A patch of protein surface that mixes charged side chains, histidines, exposed backbone and a few nonpolar groups poses a chemical problem: an antibody has to cover the greasy parts while replacing the water it strips from the polar ones. The patch here belonged to pyridoxamine 5'-phosphate oxidase from Ferrimicrobium, and it spanned a short helix and the neighbouring strands and loops. All structures and binding effects described here were inferred by computation, not measured.

Target sequence: MLDQTLEALVHGQNFATLTTLTPQGVPQSSVMWIDCDHEHLLINTEVARAKFRNISHNPVVTVLVWDRDNPYRYVEVRGIVHDTITGDLANEHLEQLARKYTGGAFAGTIESSRVILKIKPTRTRAVD

Starting antibody Fv: VH: QVQLQESGPGLVKPSETLSLTCTVSGFSVKDHDLHWVRQAPGKGLEWLGVIYPDGETYYNTPFTSRLTISVDTSKNQFSLKLSSVTAADTAVYYCARAVVSAFDHWGQGTLVTVSS VL: EIVLTQSPDFQSVTPKEKVTITCRASQSINENLHWYQQKPDQSPKLLIKHISKLESGIPSRFSGSGSGTDFTLTINSLEAEDAATYYCQQLNDDTWTFGQGTKLEIK

A model of the two together, with the target as the first chain:
């Protein structure tokens, strides 16, 4: 079960940071759309992105989700990428996220295959 | 169904280049981490190297001067070239796919013998 | 380089027994510790990923645990088909390494 504050923030139109480690151990961060199921955070990205190579090398990640209307309200999640989902399911998920955040179909450029990262939280710290 | 299959010569002469191809089905070589692993007769597993979807390669330290891993997306294949082989390179060679650093699918393996 | 040392190298076992195989890392590692089974003349097969997550299709008698430098593969109620060599595997910055293997044979 995910933390209650975390689920509430993820359910909204709030952005997340995803922090991954390069093979050399250097942290890299990017802003991502965020989703969840009952047990995992879900992040959609592309297989040819550095963040995908990073989690393939070291699956430990940090995700920070903040309230876009009150940036002092946030949740930091330390987690492990336990699995990935590819193919049609990943493409469908991208369209679901696009509707959630923009109200319409995904309008960006896709340069490599989409992938869903399934992130199991190991520690959660909510700041309310 | 995910499958990987190694192919190439089973016998290679010393000082020559060992060249193997892994043919893949059930997924695209451009979408996954692709590895070569070998096992000398009666010995354990030894990782050789990886190519990632972004094109970056990483090789195990003893092989950095001799090993090349490359991808042919049009044929859905990836390959290994190991130059200047000796008898110590005699092994079963496996291609493998990784998902989040774990090797979830392996080829059958192909024995390559280095002998005059 | 991180060295993985497995114990025991070899064990003769009886069906229905609980079997424990250990893997010790030369320095602390994160969750990038995986277990494989290799039967004679076959390729390795992933059993457990990220210390304790059972791979799809693997019987529930297999389990993994551990942290830091000490990791364990457990087979509860051994079956005859479990006779094989077992390897732990880890990843550090840019190198995958395997333990030396533990061979299980049926008495």
């Amino acid at each position: 079960m995910l933390d209650q504050t975390l689920e509430a923030l993820v359910h909204g139109q709030n952005f997340a940071t995803l922090t991954t480690l390069t093979p050399q151990g250097v942290p890299q961060s990017s802003v991502m759309w965020i989703d969840c199921d009952h047990e995992h955070l879900l992040i959609n990205t592309e297989v040819a992105r550095a963040k995908f190579r990073n989690i393939s090398h070291n699956p430990v990640v940090t995700v920070l989700v903040w309230d876009r209307d009150n940036p002092y309200r946030y949740v930091e999640v330390r987690g492990i990428v336990h699995d990935t989902i590819t193919g049609d399911l990943a493409n469908e998920h991208l369209e679901q996220l696009a509707r959630k955040y923009t109200g319409g179909a995904f309008a960006g450029t896709i340069e490599s295959s989409r992938v869903i990262l399934k992130i199991k939280p190991t520690r959660t710290r909510a700041v309310d | 169904q995910v499958q990987l299959q190694e192919s190439g010569p089973g016998l290679v002469k010393p000082s020559e280049t060992l060249s193997l191809t892994c043919t893949v089905s059930g997924f695209s070589v451009k979408d996954h981490d692709l590895h070569w692993v070998r096992q000398a007769p009666g010995k354990g597993l030894e990782w050789l190297g990886v190519i990632y979807p972004d094109g970056e390669t990483y090789y195990n330290t003893p092989f950095t001067s001799r090993l090349t891993i490359s991808v042919d997306t049009s044929k859905n294949q990836f390959s290994l070239k190991l130059s200047s082989v000796t008898a110590a390179d005699t092994a079963v060679y496996y291609c493998a796919r990784a998902v989040v650093s774990a090797f979830d699918h392996w080829g059958q393996g192909t024995l390559v013998t280095v002998s005059s | 380089e991180i060295v993985l040392t497995q114990s025991p190298d070899f064990q003769s076992v009886t069906p229905k027994e609980k079997v424990t195989i250990t893997c010790r890392a030369s320095q602390s590692i994160n969750e990038n510790l995986h277990w494989y089974q290799q039967k004679p003349d076959q390729s390795p097969k992933l059993l457990i990923k990220h210390i304790s997550k059972l791979e799809s299709g693997i019987p529930s008698r297999f389990s993994g645990s551990g942290s830091g430098t000490d990791f364990t593969l457990t087979i509860n109620s051994l079956e005859a088909e479990d006779a094989a060599t077992y390897y732990c595997q880890q990843l550090n910055d840019d190198t995958w390494t395997f333990g030396q293997g533990t061979k299980l044979e049926i008495k």

Residues are numbered sequentially along each chain, not by an antibody scheme. In the starting model, heavy-chain Asp33 hydrogen-bonded to Ser56 on the target helix, heavy-chain Asp54 formed a salt bridge with target Arg53, and light-chain Asn32 bonded to the backbone of target His57. Heavy-chain Val100 and light-chain Lys53 reached the strand carrying target Val81 and His82. This antibody served as the first running best.

The first design combined heavy-chain p.Tyr52Phe/light-chain p.Asp93Leu, and predicted affinity stayed about level. In CDR-H2, phenylalanine lay against target Arg53 and Ser56 as tyrosine had, and also reached His57. Position 93, in CDR-L3, bonded to target His57 through its backbone, which leucine could do as well as aspartate. Neither lost polar group appeared essential, and the starting antibody remained the running best.

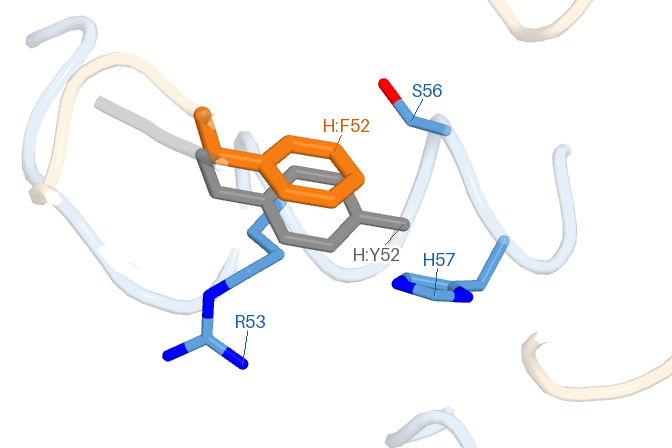
Heavy-chain p.Tyr52Phe is shown with the old side chain in gray, the new one in orange, and target Arg53, Ser56 and His57 in blue. Each close-up shows one of several predicted models, with close polar atoms joined by dashes; the text follows the consensus of the predictions, so the two can differ.

Light-chain p.Lys53Phe/p.Asn92Ser was superior by the score and became the running best. Lysine at position 53 in CDR-L2 had rested on target His82, whereas phenylalanine lay against both His82 and Lys120. A ring can cover a histidine face and the hydrocarbon stem of a lysine without bringing like charges together, which may explain the gain. In CDR-L3, serine lost the asparagine's faint contact with target His57. Heavy-chain contacts shifted too, including a new salt bridge from Glu56 to target Arg53, and neither mutation could be credited alone.

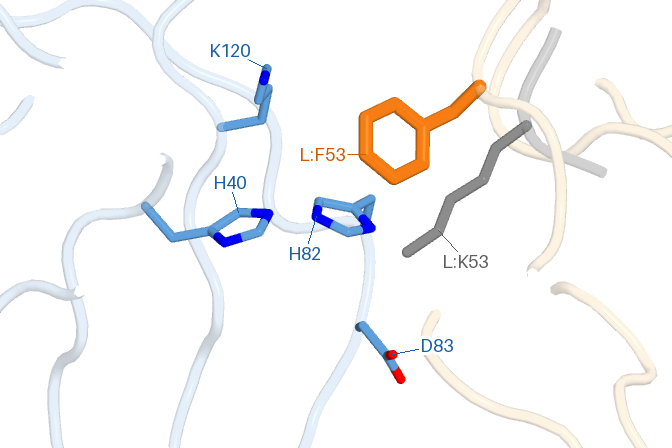
Light-chain p.Lys53Phe is shown beside target His40, His82, Asp83 and Lys120.

With heavy-chain p.Val99His/p.Val100Met, predicted affinity fell sharply. These CDR-H3 valines had fitted against the target, the first on Asp83 and Thr84 and the second on Ile55, Pro59 and Val81. The mutant could not be placed reliably, so its contacts were unknown. Compact, branched side chains may have suited a space too tight for a ring or a longer chain, though either mutation could have been responsible.

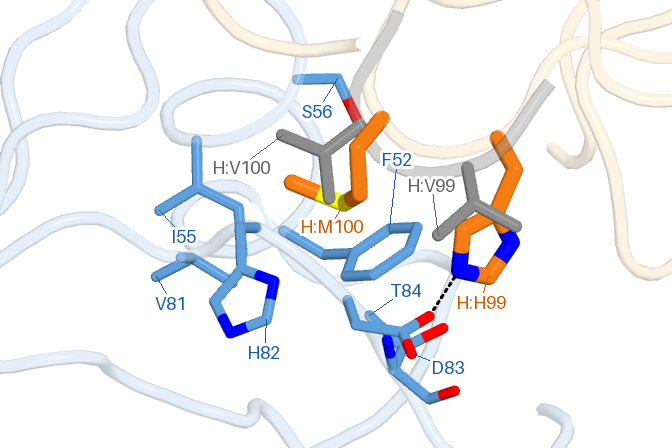
Heavy-chain p.Val99His/p.Val100Met is shown among target Phe52, Ile55, Ser56 and Val81 through Thr84.

The pair heavy-chain p.His32Thr/light-chain p.Phe53Thr was predicted to impair binding. The CDR-H1 histidine had only grazed target Thr84 and Thr86, and its replacement made no lasting contact. In the light chain, threonine merely brushed target His82 and no longer covered Lys120, suggesting that it was too short for this surface. However, heavy-chain Lys30 also lost its hydrogen bond to target Ser113, so a disturbed CDR-H1 may have contributed.

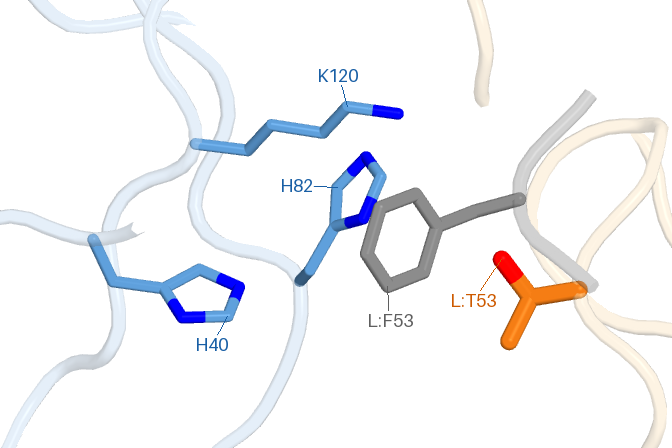
Light-chain p.Phe53Thr is shown with target His40, His82 and Lys120.

Light-chain p.Lys49Gln, a framework mutation, was inferior by the score. Glutamine preserved both the packing against target His82 and the hydrogen bond to its backbone, but a neutral amide could not keep the salt bridge to target Asp83. Heavy-chain Val99 also slipped off target Thr84. Because this mutation came alone, it pointed fairly directly to a useful positive charge, and it showed that a residue outside the CDRs can matter.

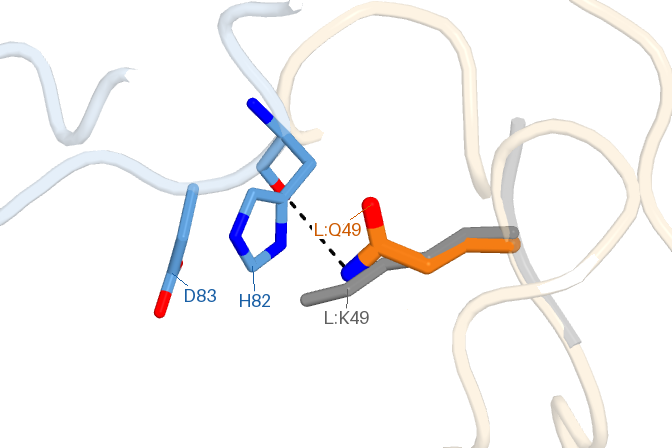
Light-chain p.Lys49Gln is shown next to target His82 and Asp83.

Predicted affinity hardly moved with light-chain p.Asp93Ser. In this background, neither residue at that CDR-L3 position held a stable contact with the target. Neighbouring light-chain Asp94 lost a salt bridge to target Arg53, among other small rearrangements, with no evident net cost. The mutation was not adopted here.

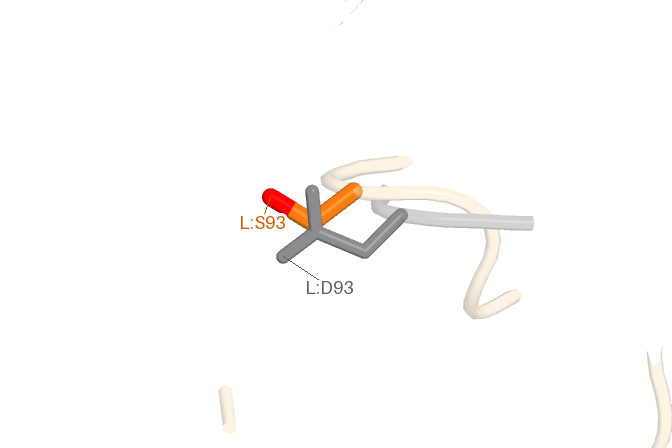
Light-chain p.Asp93Ser is shown with no target residue near enough to be drawn.

Light-chain p.Glu31Lys/p.Phe53Leu scored on a par with the running best and was set aside. In CDR-L1, lysine kept the glutamate's contacts with target Val60 and Ile80 but not Pro59. That a charge reversal was tolerated suggested that the hydrocarbon stem did the work there. Leucine at position 53 still covered target His82 and Lys120, so a sizeable nonpolar group seemed sufficient, even without a ring.

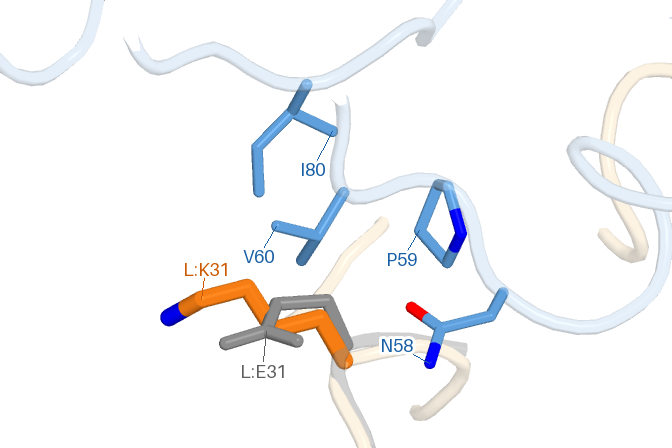
Light-chain p.Glu31Lys is shown with target Asn58, Pro59, Val60 and Ile80.

Tried alone, heavy-chain p.Tyr52Phe was predicted to leave binding about the same. Both rings leaned on target Arg53, whose flat guanidinium group and long stem make good partners for an aromatic side chain. As in the first design, the hydroxyl seemed dispensable, and tyrosine stayed in place.

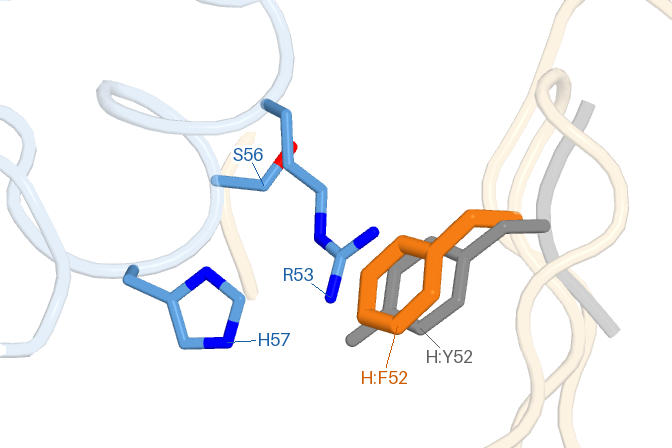
Heavy-chain p.Tyr52Phe is shown near target Arg53, Ser56 and His57.

Heavy-chain p.Asp54Asn/p.Glu56Asp made little difference to the score and was not kept. Both CDR-H2 acids had formed salt bridges with target Arg53. Asparagine at position 54 retained only a glancing contact, while the shorter acid at position 56 maintained its bridge. The remaining charge may have been enough, since exposed ion pairs often add little once the cost of displacing water is paid.

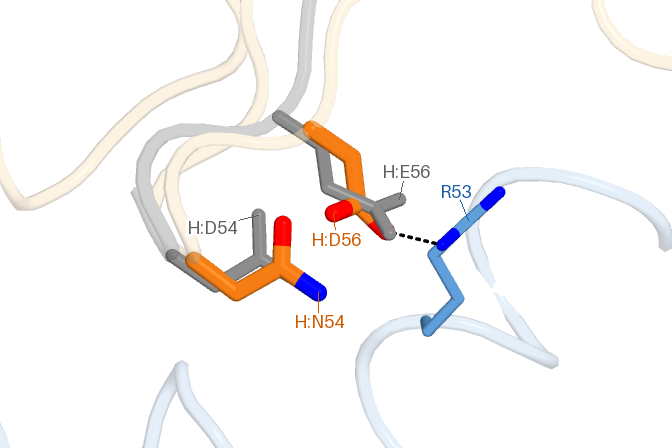
Heavy-chain p.Asp54Asn/p.Glu56Asp is shown around target Arg53.

With light-chain p.Leu91Ala/p.Asp93Ser, predicted affinity rose, and both CDR-L3 mutations entered the running best. Leucine had pressed against target His57, whereas alanine only skimmed Ser56 and His57, and the new serine lightly touched His57. The serine mutation had been neutral alone on the same background, which implicated the alanine, by itself or in combination. Since packing was lost, the contacts did not readily explain the gain. One possibility was that a smaller side chain eased crowding against the helix.

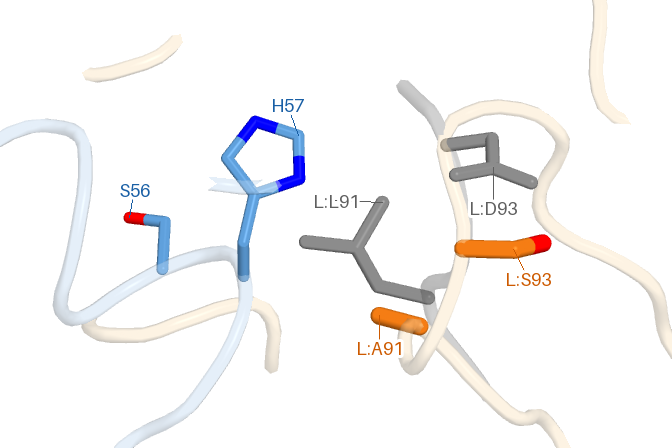
Light-chain p.Leu91Ala/p.Asp93Ser is shown beside target Ser56 and His57.

Light-chain p.Asn32Phe/p.Ala91His was far inferior by the score. The CDR-L1 asparagine had hydrogen-bonded to the backbone of target Ser56 and His57. Phenylalanine spread over target Ser56 through Pro59 but could not supply those bonds, and covering polar backbone without giving it a partner is usually costly. Histidine at position 91 scarcely reached target Ser56, though its bulk may have added strain. Heavy-chain Asp33 also lost its bond to target Ser56, hinting at a wider disturbance.

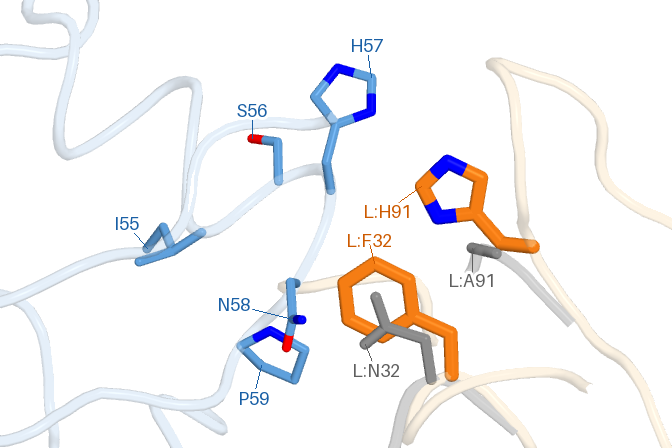
Light-chain p.Asn32Phe/p.Ala91His is shown along target Ile55 through Pro59.

Light-chain p.Ala91Ser/p.Asp94Tyr left predicted affinity essentially unchanged. Serine, nearly as small as alanine, made the same light contact with target Ser56 and His57. Tyrosine packed against target His57 and hydrogen-bonded to it, where aspartate had only grazed Pro23 and His57. The added contacts brought no net benefit, and the running best stood.

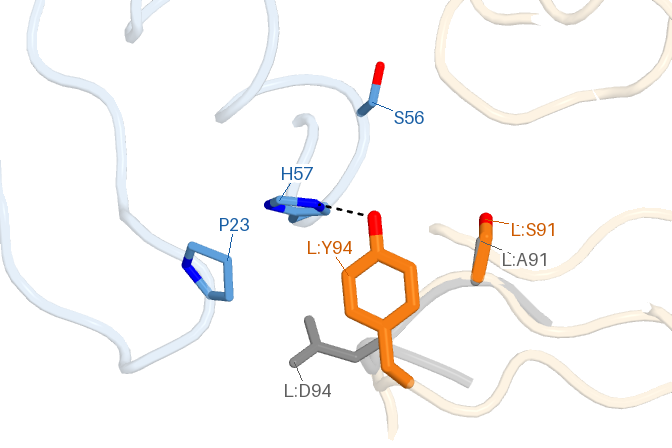
Light-chain p.Ala91Ser/p.Asp94Tyr is shown with target Pro23, Ser56 and His57.

The design carrying light-chain p.Asn32Arg/p.Ser93Gly was predicted to impair binding severely. Arginine kept the backbone bond to target His57 but lost the one to Ser56, and nearby light-chain Asn30 lost its hold on target His57 and Asn58. A long, charged side chain probably could not reproduce the geometry of a short amide. Glycine gave up a faint contact with target His57 and may also have loosened CDR-L3, so the cause could not be narrowed to one mutation.

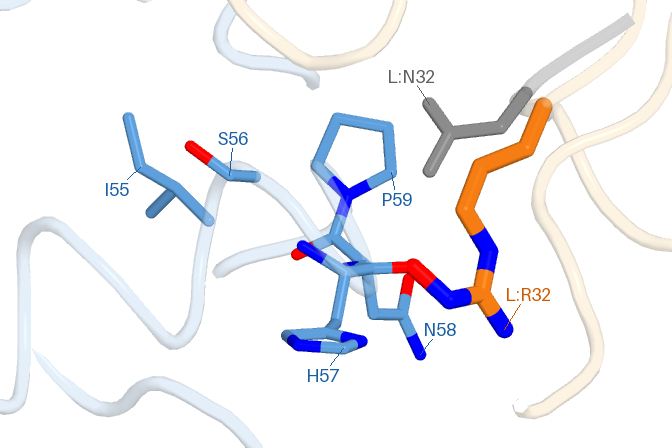
Light-chain p.Asn32Arg is shown against target Ile55 through Pro59.

On its own, heavy-chain p.Asp54Asn was about equal to the running best by the score. Aspartate had packed against target Ala48 and Arg53 and paired with the arginine's charge, while asparagine only brushed Ala48. This strengthened the inference that the salt bridge contributed little overall. Aspartate was retained.

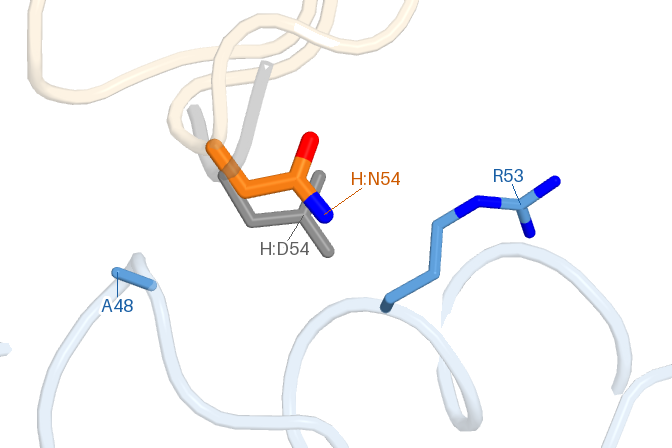
Heavy-chain p.Asp54Asn is shown near target Ala48 and Arg53.

Heavy-chain p.Asp33Glu/p.Val100Tyr caused a steep fall in predicted affinity. The CDR-H1 aspartate had hydrogen-bonded to target Ser56, and the CDR-H3 valine had sat against target Ile55 and Val81. No trustworthy model of the mutant complex emerged. Both replacements were larger, so crowding was plausible, as when position 100 was enlarged before, but again a second mutation obscured the cause.

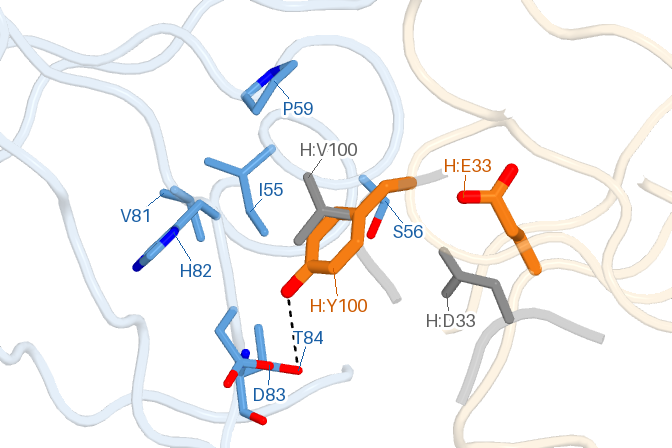
Heavy-chain p.Asp33Glu/p.Val100Tyr is shown among target Ile55, Ser56, Pro59 and Val81 through Thr84.

The combination heavy-chain p.Phe103Leu/light-chain p.Phe53Lys proved inferior by the score. The restored lysine formed a salt bridge with target Asp83 but gave up the packing on His82 and Lys120, and light-chain Asn32 and Lys49 lost bonds to the backbone of target His57 and His82, respectively. This fitted a preference for nonpolar bulk at position 53. Heavy-chain position 103 had no persistent target contact with either residue, although it might have helped to support CDR-H3.

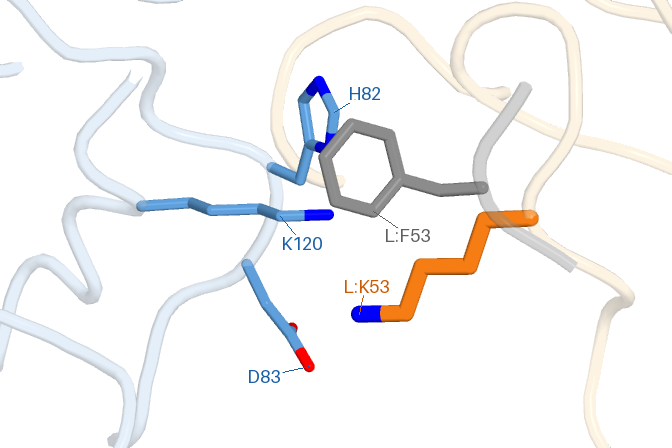
Light-chain p.Phe53Lys is shown with target His82, Asp83 and Lys120.

Light-chain p.Trp96Tyr was predicted to improve binding and was carried forward. In CDR-L3, tryptophan and tyrosine alike made only slight contact with target Ser56, so the contacts offered no explanation. This position usually lies where the two antibody chains meet, and a smaller ring may have let the surrounding loops settle more favorably.

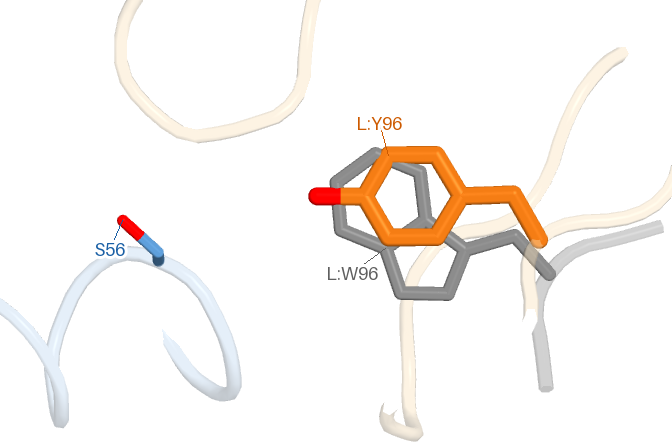
Light-chain p.Trp96Tyr is shown beside target Ser56.

That design was the best overall, and far superior to the starting antibody by the score. It carried light-chain p.Lys53Phe/p.Leu91Ala/p.Asn92Ser/p.Asp93Ser/p.Trp96Tyr with an unchanged heavy chain, and its interface was modelled with confidence.

Final antibody Fv: VH: QVQLQESGPGLVKPSETLSLTCTVSGFSVKDHDLHWVRQAPGKGLEWLGVIYPDGETYYNTPFTSRLTISVDTSKNQFSLKLSSVTAADTAVYYCARAVVSAFDHWGQGTLVTVSS VL: EIVLTQSPDFQSVTPKEKVTITCRASQSINENLHWYQQKPDQSPKLLIKHISFLESGIPSRFSGSGSGTDFTLTINSLEAEDAATYYCQQASSDTYTFGQGTKLEIK

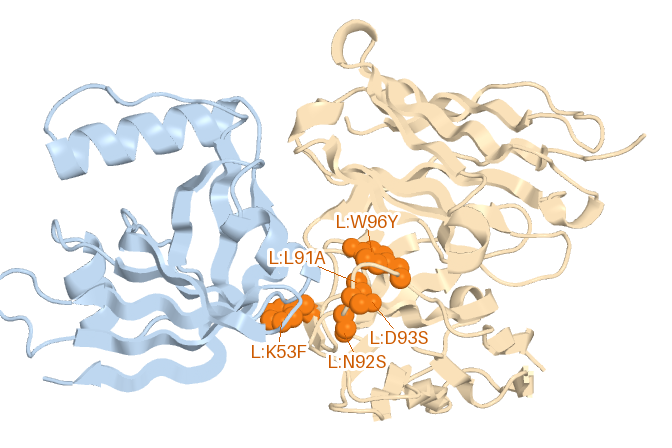
The whole final complex is shown with the target in pale blue, the antibody in pale orange, and the side chains that differ from the start as orange spheres.

Along the target helix, the predictions favored short polar side chains placed for hydrogen bonding: light-chain Asn32 against the backbone of target Ser56 and His57, and heavy-chain Asp33 against target Ser56. Beside these they favored the compact heavy-chain Val99 on target Asp83 and Thr84, and heavy-chain Val100 on target Ile55 and Val81. Every design that enlarged any of these residues fared much worse, although each carried paired mutations. Nearby, a small alanine or serine suited light-chain position 91, and tyrosine was preferred to tryptophan at light-chain position 96.

Over the target strands, the predictions favored phenylalanine or leucine at light-chain position 53 to cover target His82 and Lys120. They also favored lysine over glutamine at light-chain position 49, although the final model retained its backbone bond to target His82 without the salt bridge to Asp83. Heavy-chain positions 52, 54 and 56 and light-chain positions 31, 93 and 94 tolerated the replacements tried. By these predictions, a binder should avoid added bulk at the snug positions around the helix, a short or charged residue at light-chain position 53, and loss of the charge at light-chain position 49.